# Shaping a minibinder against RppH

A glycine sat in the middle of the site on RppH from Thermoplasmata, in a loop where its lack of a side chain left the backbone open to a partner. Beside the loop ran a helix with acidic residues toward one end and a tryptophan farther along. All structures and outcomes here were computed, and none was measured.

Target sequence: MGTVYAVAFKGDRFLMVFNKKRNGWEMPGGHVEDGESVEVAAKREFSEEAGYEIDILETKDIGQCHVCACLLLDRINDSPEMISDLFSAIPYDLAFDRDEYETVISWARSSVSRSGKDRHLQ

Starting binder, 68 residues: HLSPEERAELQRRVHKAMMATFRKELQAKARGESPLDFYQRRLAELRAEGAPPEVIAYVESVIRRLQQ

The binder's first helix lay across both features, from the target's loop residues Ile62, Gly63 and Gln64 to its helical Glu100, Thr103, Val104 and Trp107. The binder's third helix reached target Asp61. Each trial modified the best design so far, the incumbent, and was compared with it.

## Contacts from both binder helices

Trial 1 examined M19I/R23K/Y58W. Binder Met19 had rested on target Glu100 and Thr103, Arg23 had grazed Thr103, and Tyr58 had covered Gly63 while hydrogen-bonding to the Asp61 backbone. Predicted binding was enhanced, and this became the incumbent.

Binder Trp58 hydrogen-bonded to target Asp61 and spread across Asp61, Ile62 and Gly63. Ile19 kept the contact with target Glu100, while binder Lys23 and Arg65 formed salt bridges to Asp99 and Asp61, respectively. The broader ring and new charge pairs could each have helped.

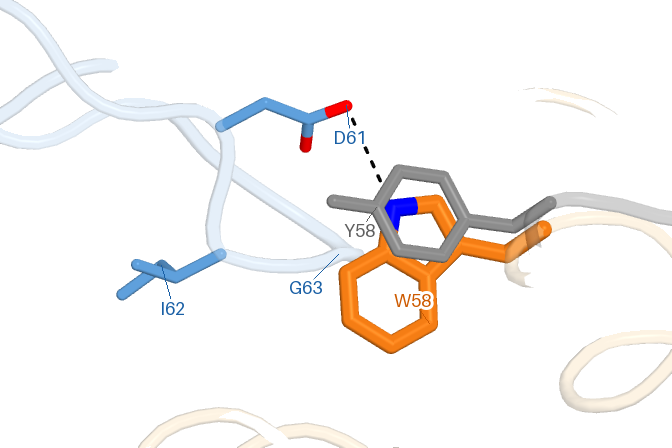
Y58W beside target Asp61, Ile62 and Gly63, with the old side chain gray, the new one orange and target residues blue. Each close-up shows one of several predicted models, with close polar atoms joined by dashes; the description keeps to bonds found in a majority of the models.

Trial 2 introduced M18P/L26E/R65N. Binder Met18 had lain against target Gly63 and Gln64, Leu26 against Trp107, and Arg65 had paired with Asp61. Swapped into the incumbent, these replacements severely impaired predicted binding. No reliable bound arrangement emerged. Proline probably disturbed the first helix, though the other replacements may have contributed.

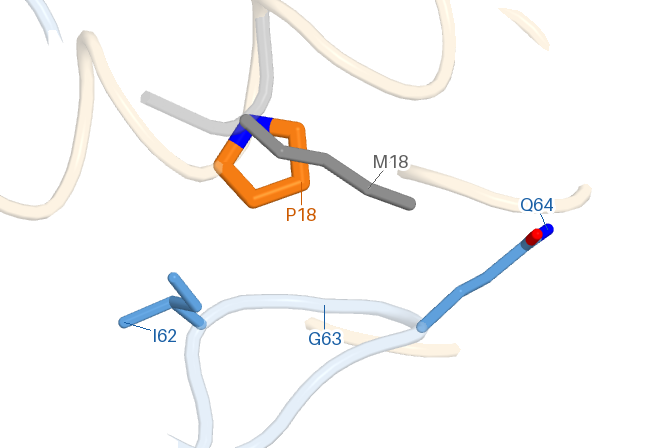
M18P near target Ile62, Gly63 and Gln64.

Trial 3 made one change, L26T, at the leucine touching target Trp107. The computed outcome was a decline. Thr26 made no lasting contact, suggesting that this shorter, more polar side chain could not reach the indole.

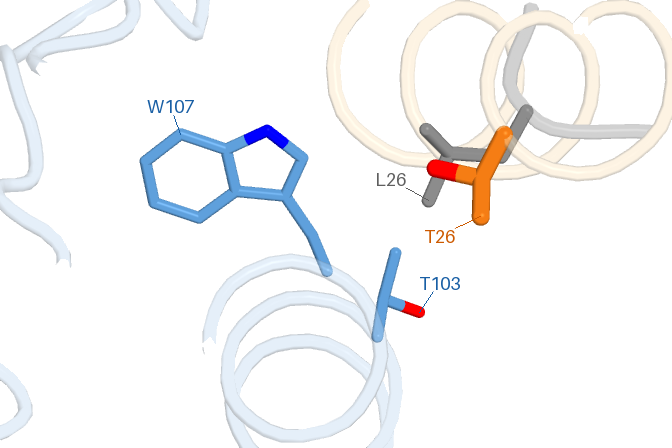
L26T near target Thr103 and Trp107.

## Around target Gln64 and Glu100

Trial 4 combined H15F/R65H. Binder His15 had hydrogen-bonded to target Gln64 and Glu100, and Arg65 had paired with Asp61. The modelled interaction was roughly preserved, and the incumbent stayed. Phe15 settled against target Cys65 and Glu100, perhaps offsetting the lost polar contacts, which included the salt bridge and binder Trp58's hydrogen bond.

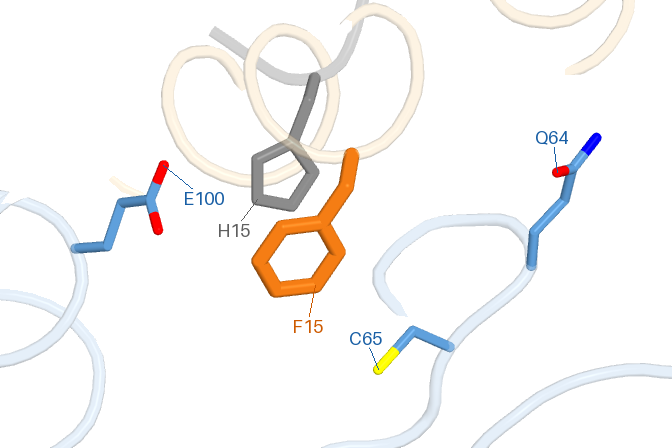
H15F among target Gln64, Cys65 and Glu100.

Trial 5 brought Q11N/K29Q. Binder Gln11 had hydrogen-bonded to target Gln64, and Lys29 had sat near target Arg114. Predicted binding moved upward, and both replacements were carried forward. Asn11 kept the hydrogen bond, while Gln29 had no steady partner. Relief of repulsion between positive charges was a plausible reason, although neither replacement was tested alone.

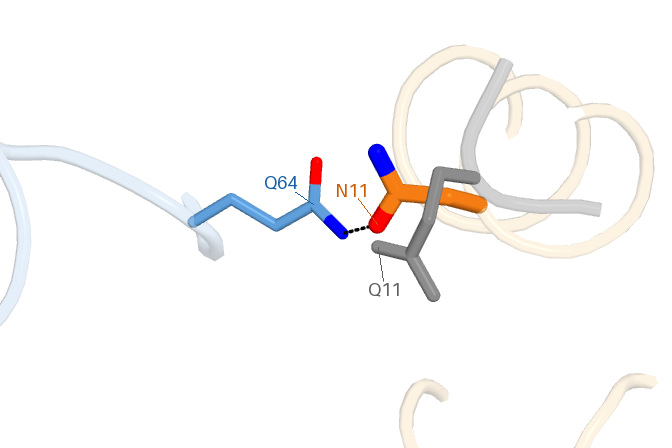
Q11N beside target Gln64.

Trial 6 applied H15Y to the histidine bridging target Gln64 and Glu100. Carrying it, the modelled complex appeared much less stable than the incumbent. Tyr15 touched both partners but hydrogen-bonded only to Glu100, and binder Ile19 and Lys23 slipped off target Ile62 and Thr103. Since phenylalanine had been tolerated alongside R65H, the extra hydroxyl may have been awkward, but the contacts hardly explained so large a loss.

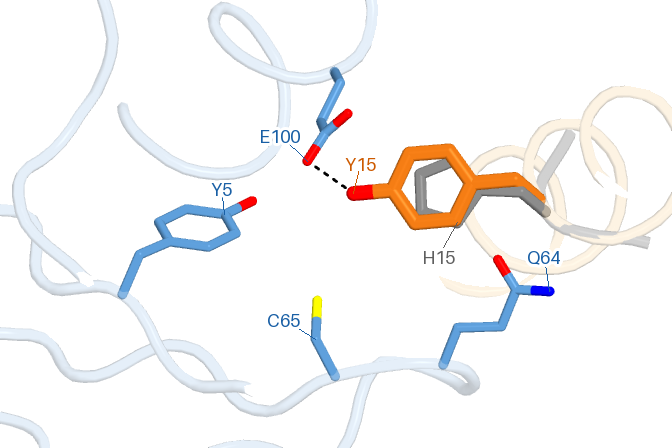
H15Y among target Tyr5, Gln64, Cys65 and Glu100.

## Along the target helix

Trial 7 examined K23Y/L26M/E54H. Binder Lys23 had engaged target Asp99 and Thr103, Leu26 had met Trp107, and Glu54 had brushed Gln64. Predicted binding was greatly diminished. Tyr23 retained target Thr103 without the salt bridge, Met26 reached Ser106 and Trp107, and His54 found no steady partner. Binder Met18 and Ile19 also lost loop contacts, so several losses may have added up.

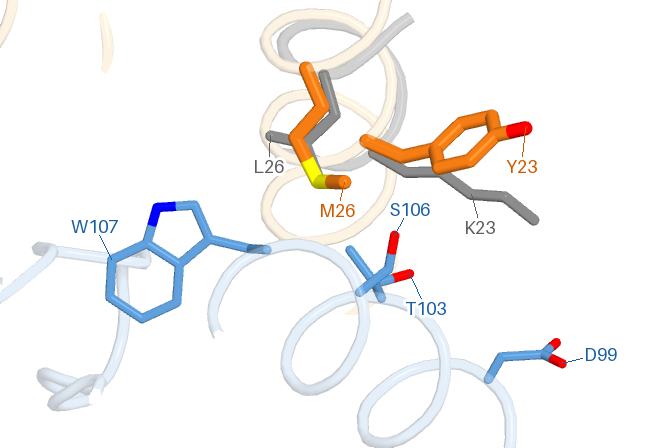
L26M and K23Y along target Asp99, Thr103, Ser106 and Trp107.

Trial 8 introduced I19F/F22W/K23R. Binder Phe22 had nestled among target Lys60, Ile62, Thr103, Val104 and Trp107, with Ile19 on Ile62 and Glu100, and Lys23 paired with Asp99. The replacements sharply impaired computed binding. Phe19 and Trp22 newly reached target Tyr5 and Val67, respectively, but Arg23 made no salt bridge, and binder His15 and Met18 lost target Gln64. The added bulk may have shifted the helix.

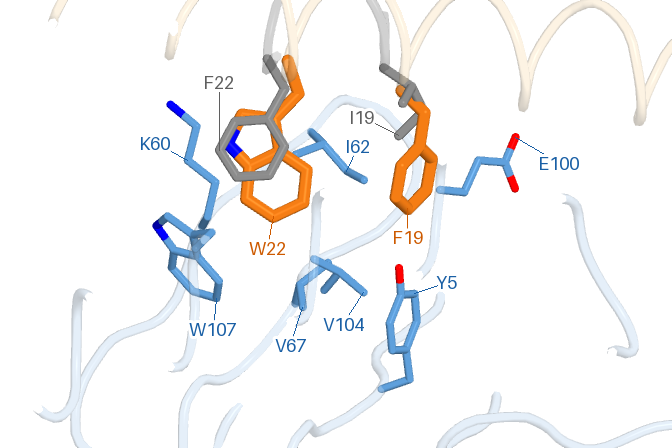
F22W and I19F near target Tyr5, Ile62, Val67, Glu100 and Trp107.

## The glycine loop and its flanks

Trial 9 changed the binder by V14R/M18E/R65K. Val14 had touched target Gln64, Met18 had covered Gly63 and Gln64, and Arg65 had paired with Asp61. The predicted outcome was a decline. Arg14 stayed on target Gln64 and Glu18 hydrogen-bonded to it, but binder His15 lost that residue and Lys65 made no salt bridge. Partly burying a carboxylate may have cost more than its bonds repaid.

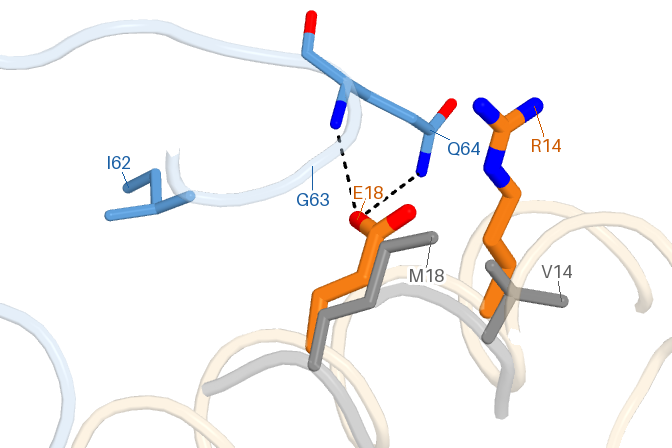
M18E and V14R beside target Ile62, Gly63 and Gln64.

Trial 10 combined M18L/F22L/R65M, altering the methionine on the target loop, the phenylalanine between loop and helix, and the arginine at target Asp61. In this variant, the modelled interaction was weakened. Leu18 kept the loop contacts, but Leu22 fell short of target Val104 and Trp107, and Met65 offered no charge. An underfilled pocket was one likely contributor.

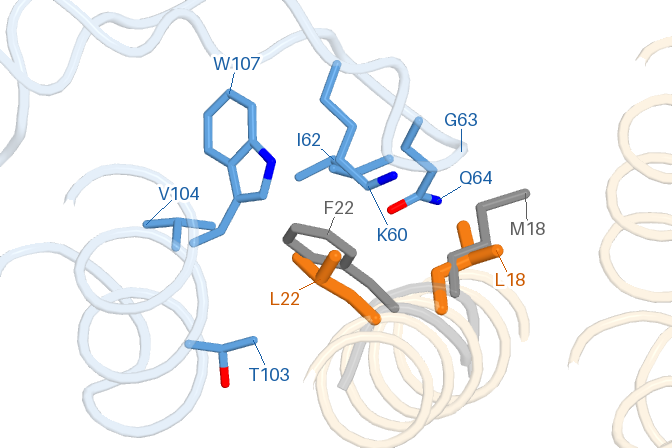
F22L and M18L near target Ile62, Gly63, Gln64, Val104 and Trp107.

Trial 11 applied E54Q to a glutamate that only skimmed target Gln64. Predicted binding showed no clear movement, and the incumbent stayed. Gln54 made no persistent contact, as suited a peripheral position.

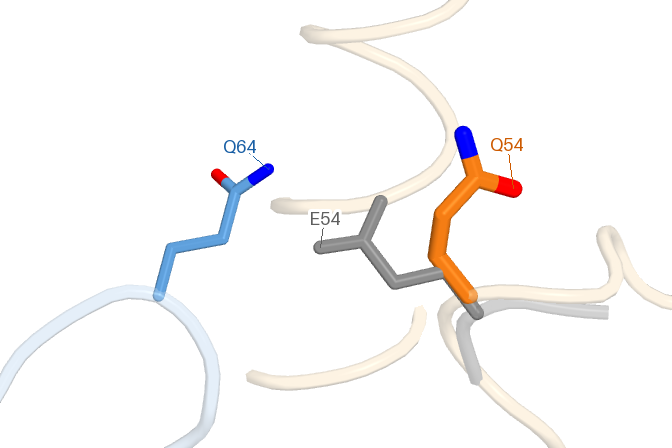
E54Q near target Gln64.

Trial 12 brought H15A/F22M/L26F. Binder His15 had linked target Gln64 and Glu100, Phe22 had filled its pocket, and Leu26 had leaned on Trp107. The modelled complex appeared far less stable than the incumbent. Met22 and Phe26 kept their predecessors' partners, whereas Ala15 lost the hydrogen bonds and scarcely reached the target. Both that gap and the loss of a rigid ring at position 22 could have mattered.

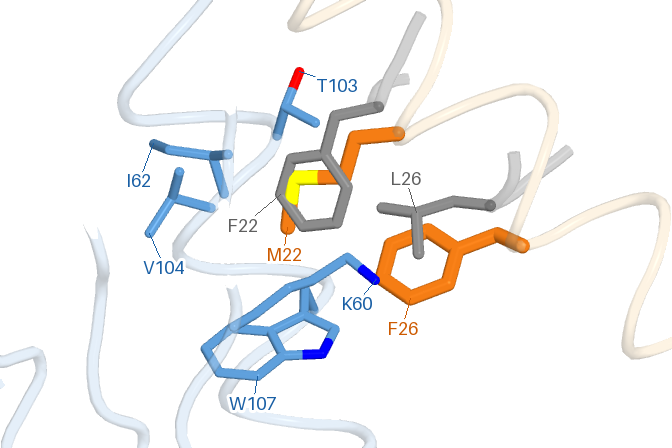
F22M and L26F among target Lys60, Ile62, Thr103, Val104 and Trp107.

Trial 13 examined E6D/R31Q/W58Y. Binder Glu6 and Arg31 had no regular partners, while Trp58 had spanned target Asp61 to Gly63. Predicted binding was diminished. Tyr58 returned to its original, narrower footprint, and binder Arg65 lost its salt bridge. This supported a role for tryptophan, though indirect effects of the other replacements remained possible.

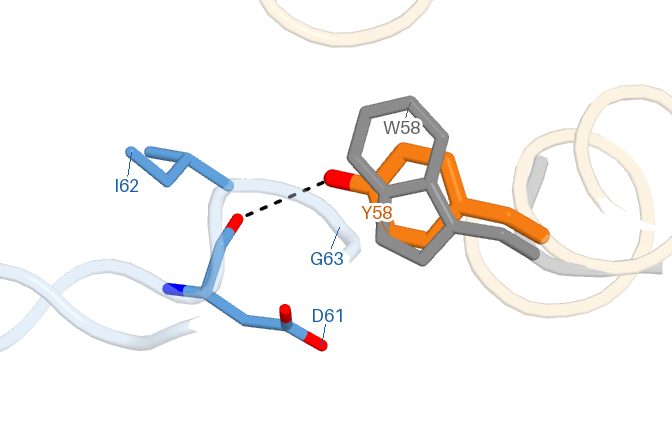
W58Y beside target Asp61, Ile62 and Gly63.

Trial 14 introduced M18N where methionine had rested on target Gly63 and Gln64. Swapped in, it boosted predicted binding and gave a new incumbent. Asn18 lay against target Ile62 and Gly63 and hydrogen-bonded to the Gly63 backbone and to Gln64, while binder His15 traded Gln64 for Cys65. A small neutral amide probably satisfied the exposed loop without the cost of burying a charge.

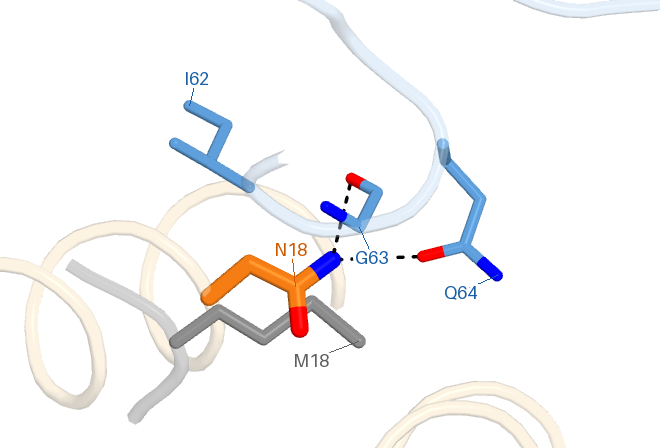
M18N beside target Ile62, Gly63 and Gln64.

## Around target Asp99 and Thr103

Trial 15 made one change, K23S, at the lysine paired with target Asp99. The computed outcome was essentially no change, so lysine stayed. Ser23 touched target Thr103 instead. The salt bridge was perhaps worth little, as is common where water competes for both charges.

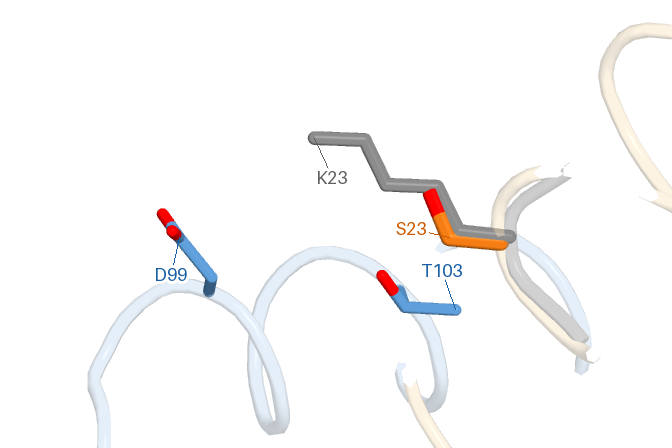
K23S near target Asp99 and Thr103.

Trial 16 combined V14S/F22W/K23L. Binder Val14 had touched target Gln64, Phe22 had occupied its pocket, and Lys23 had paired with Asp99. The predicted interaction was weakened. Ser14 and Leu23 made only glancing contacts. Trp22 again exchanged target Thr103 for Val67, and binder Leu26 lost Trp107, suggesting that the larger ring disturbed its neighbour.

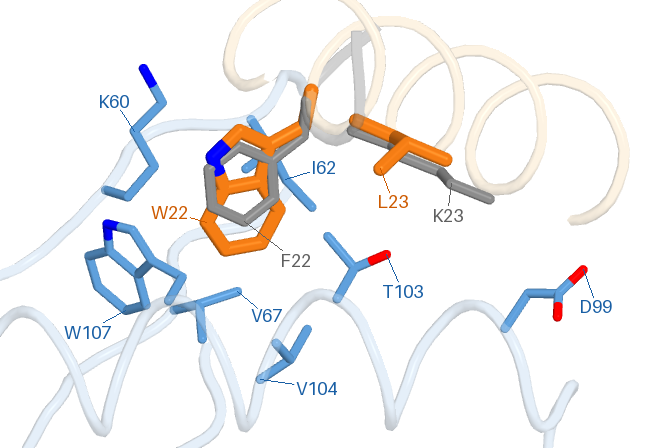
F22W and K23L near target Ile62, Val67, Asp99, Thr103 and Trp107.

## The whole interface

The best design came from trial 14 and carried Q11N/M18N/M19I/R23K/K29Q/Y58W. It was predicted to bind far better than the start, with a confidently modelled interface.

Final sequence: HLSPEERAELNRRVHKANIATFKKELQAQARGESPLDFYQRRLAELRAEGAPPEVIAWVESVIRRLQQ

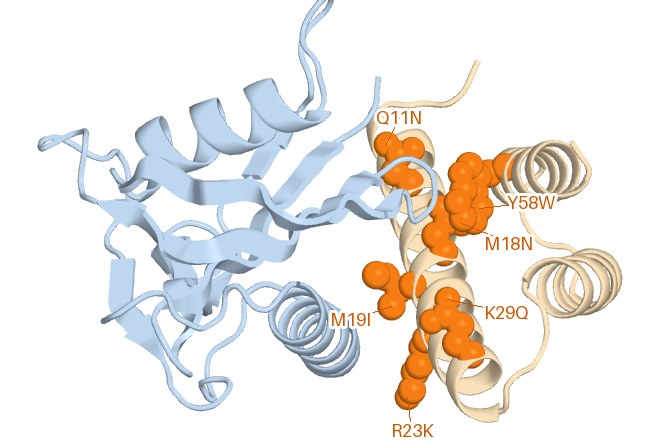
The final complex, with the target pale blue, the binder pale orange and side chains that differ from the start as orange spheres.

The predictions favored a hydrophobic centre, with binder Phe22 between the target's loop and helix and Leu26 reaching target Trp107. At the glycine loop they favored a neutral hydrogen-bonding Asn18 and a broad Trp58. Binder His15 and Ile19 met target Glu100, Val14 covered Gln64, and Glu25, never varied, paired with target Lys60. Binder positions 23 and 54 were more forgiving, and a neutral residue at 29 appeared to suit the nearby target Arg114.

On the binder, the predictions argued against threonine at 26 and tyrosine at 15. Less directly, because other replacements came with them, they also discouraged proline or glutamate at 18, alanine at 15, and either a larger ring or a nonaromatic side chain at 22.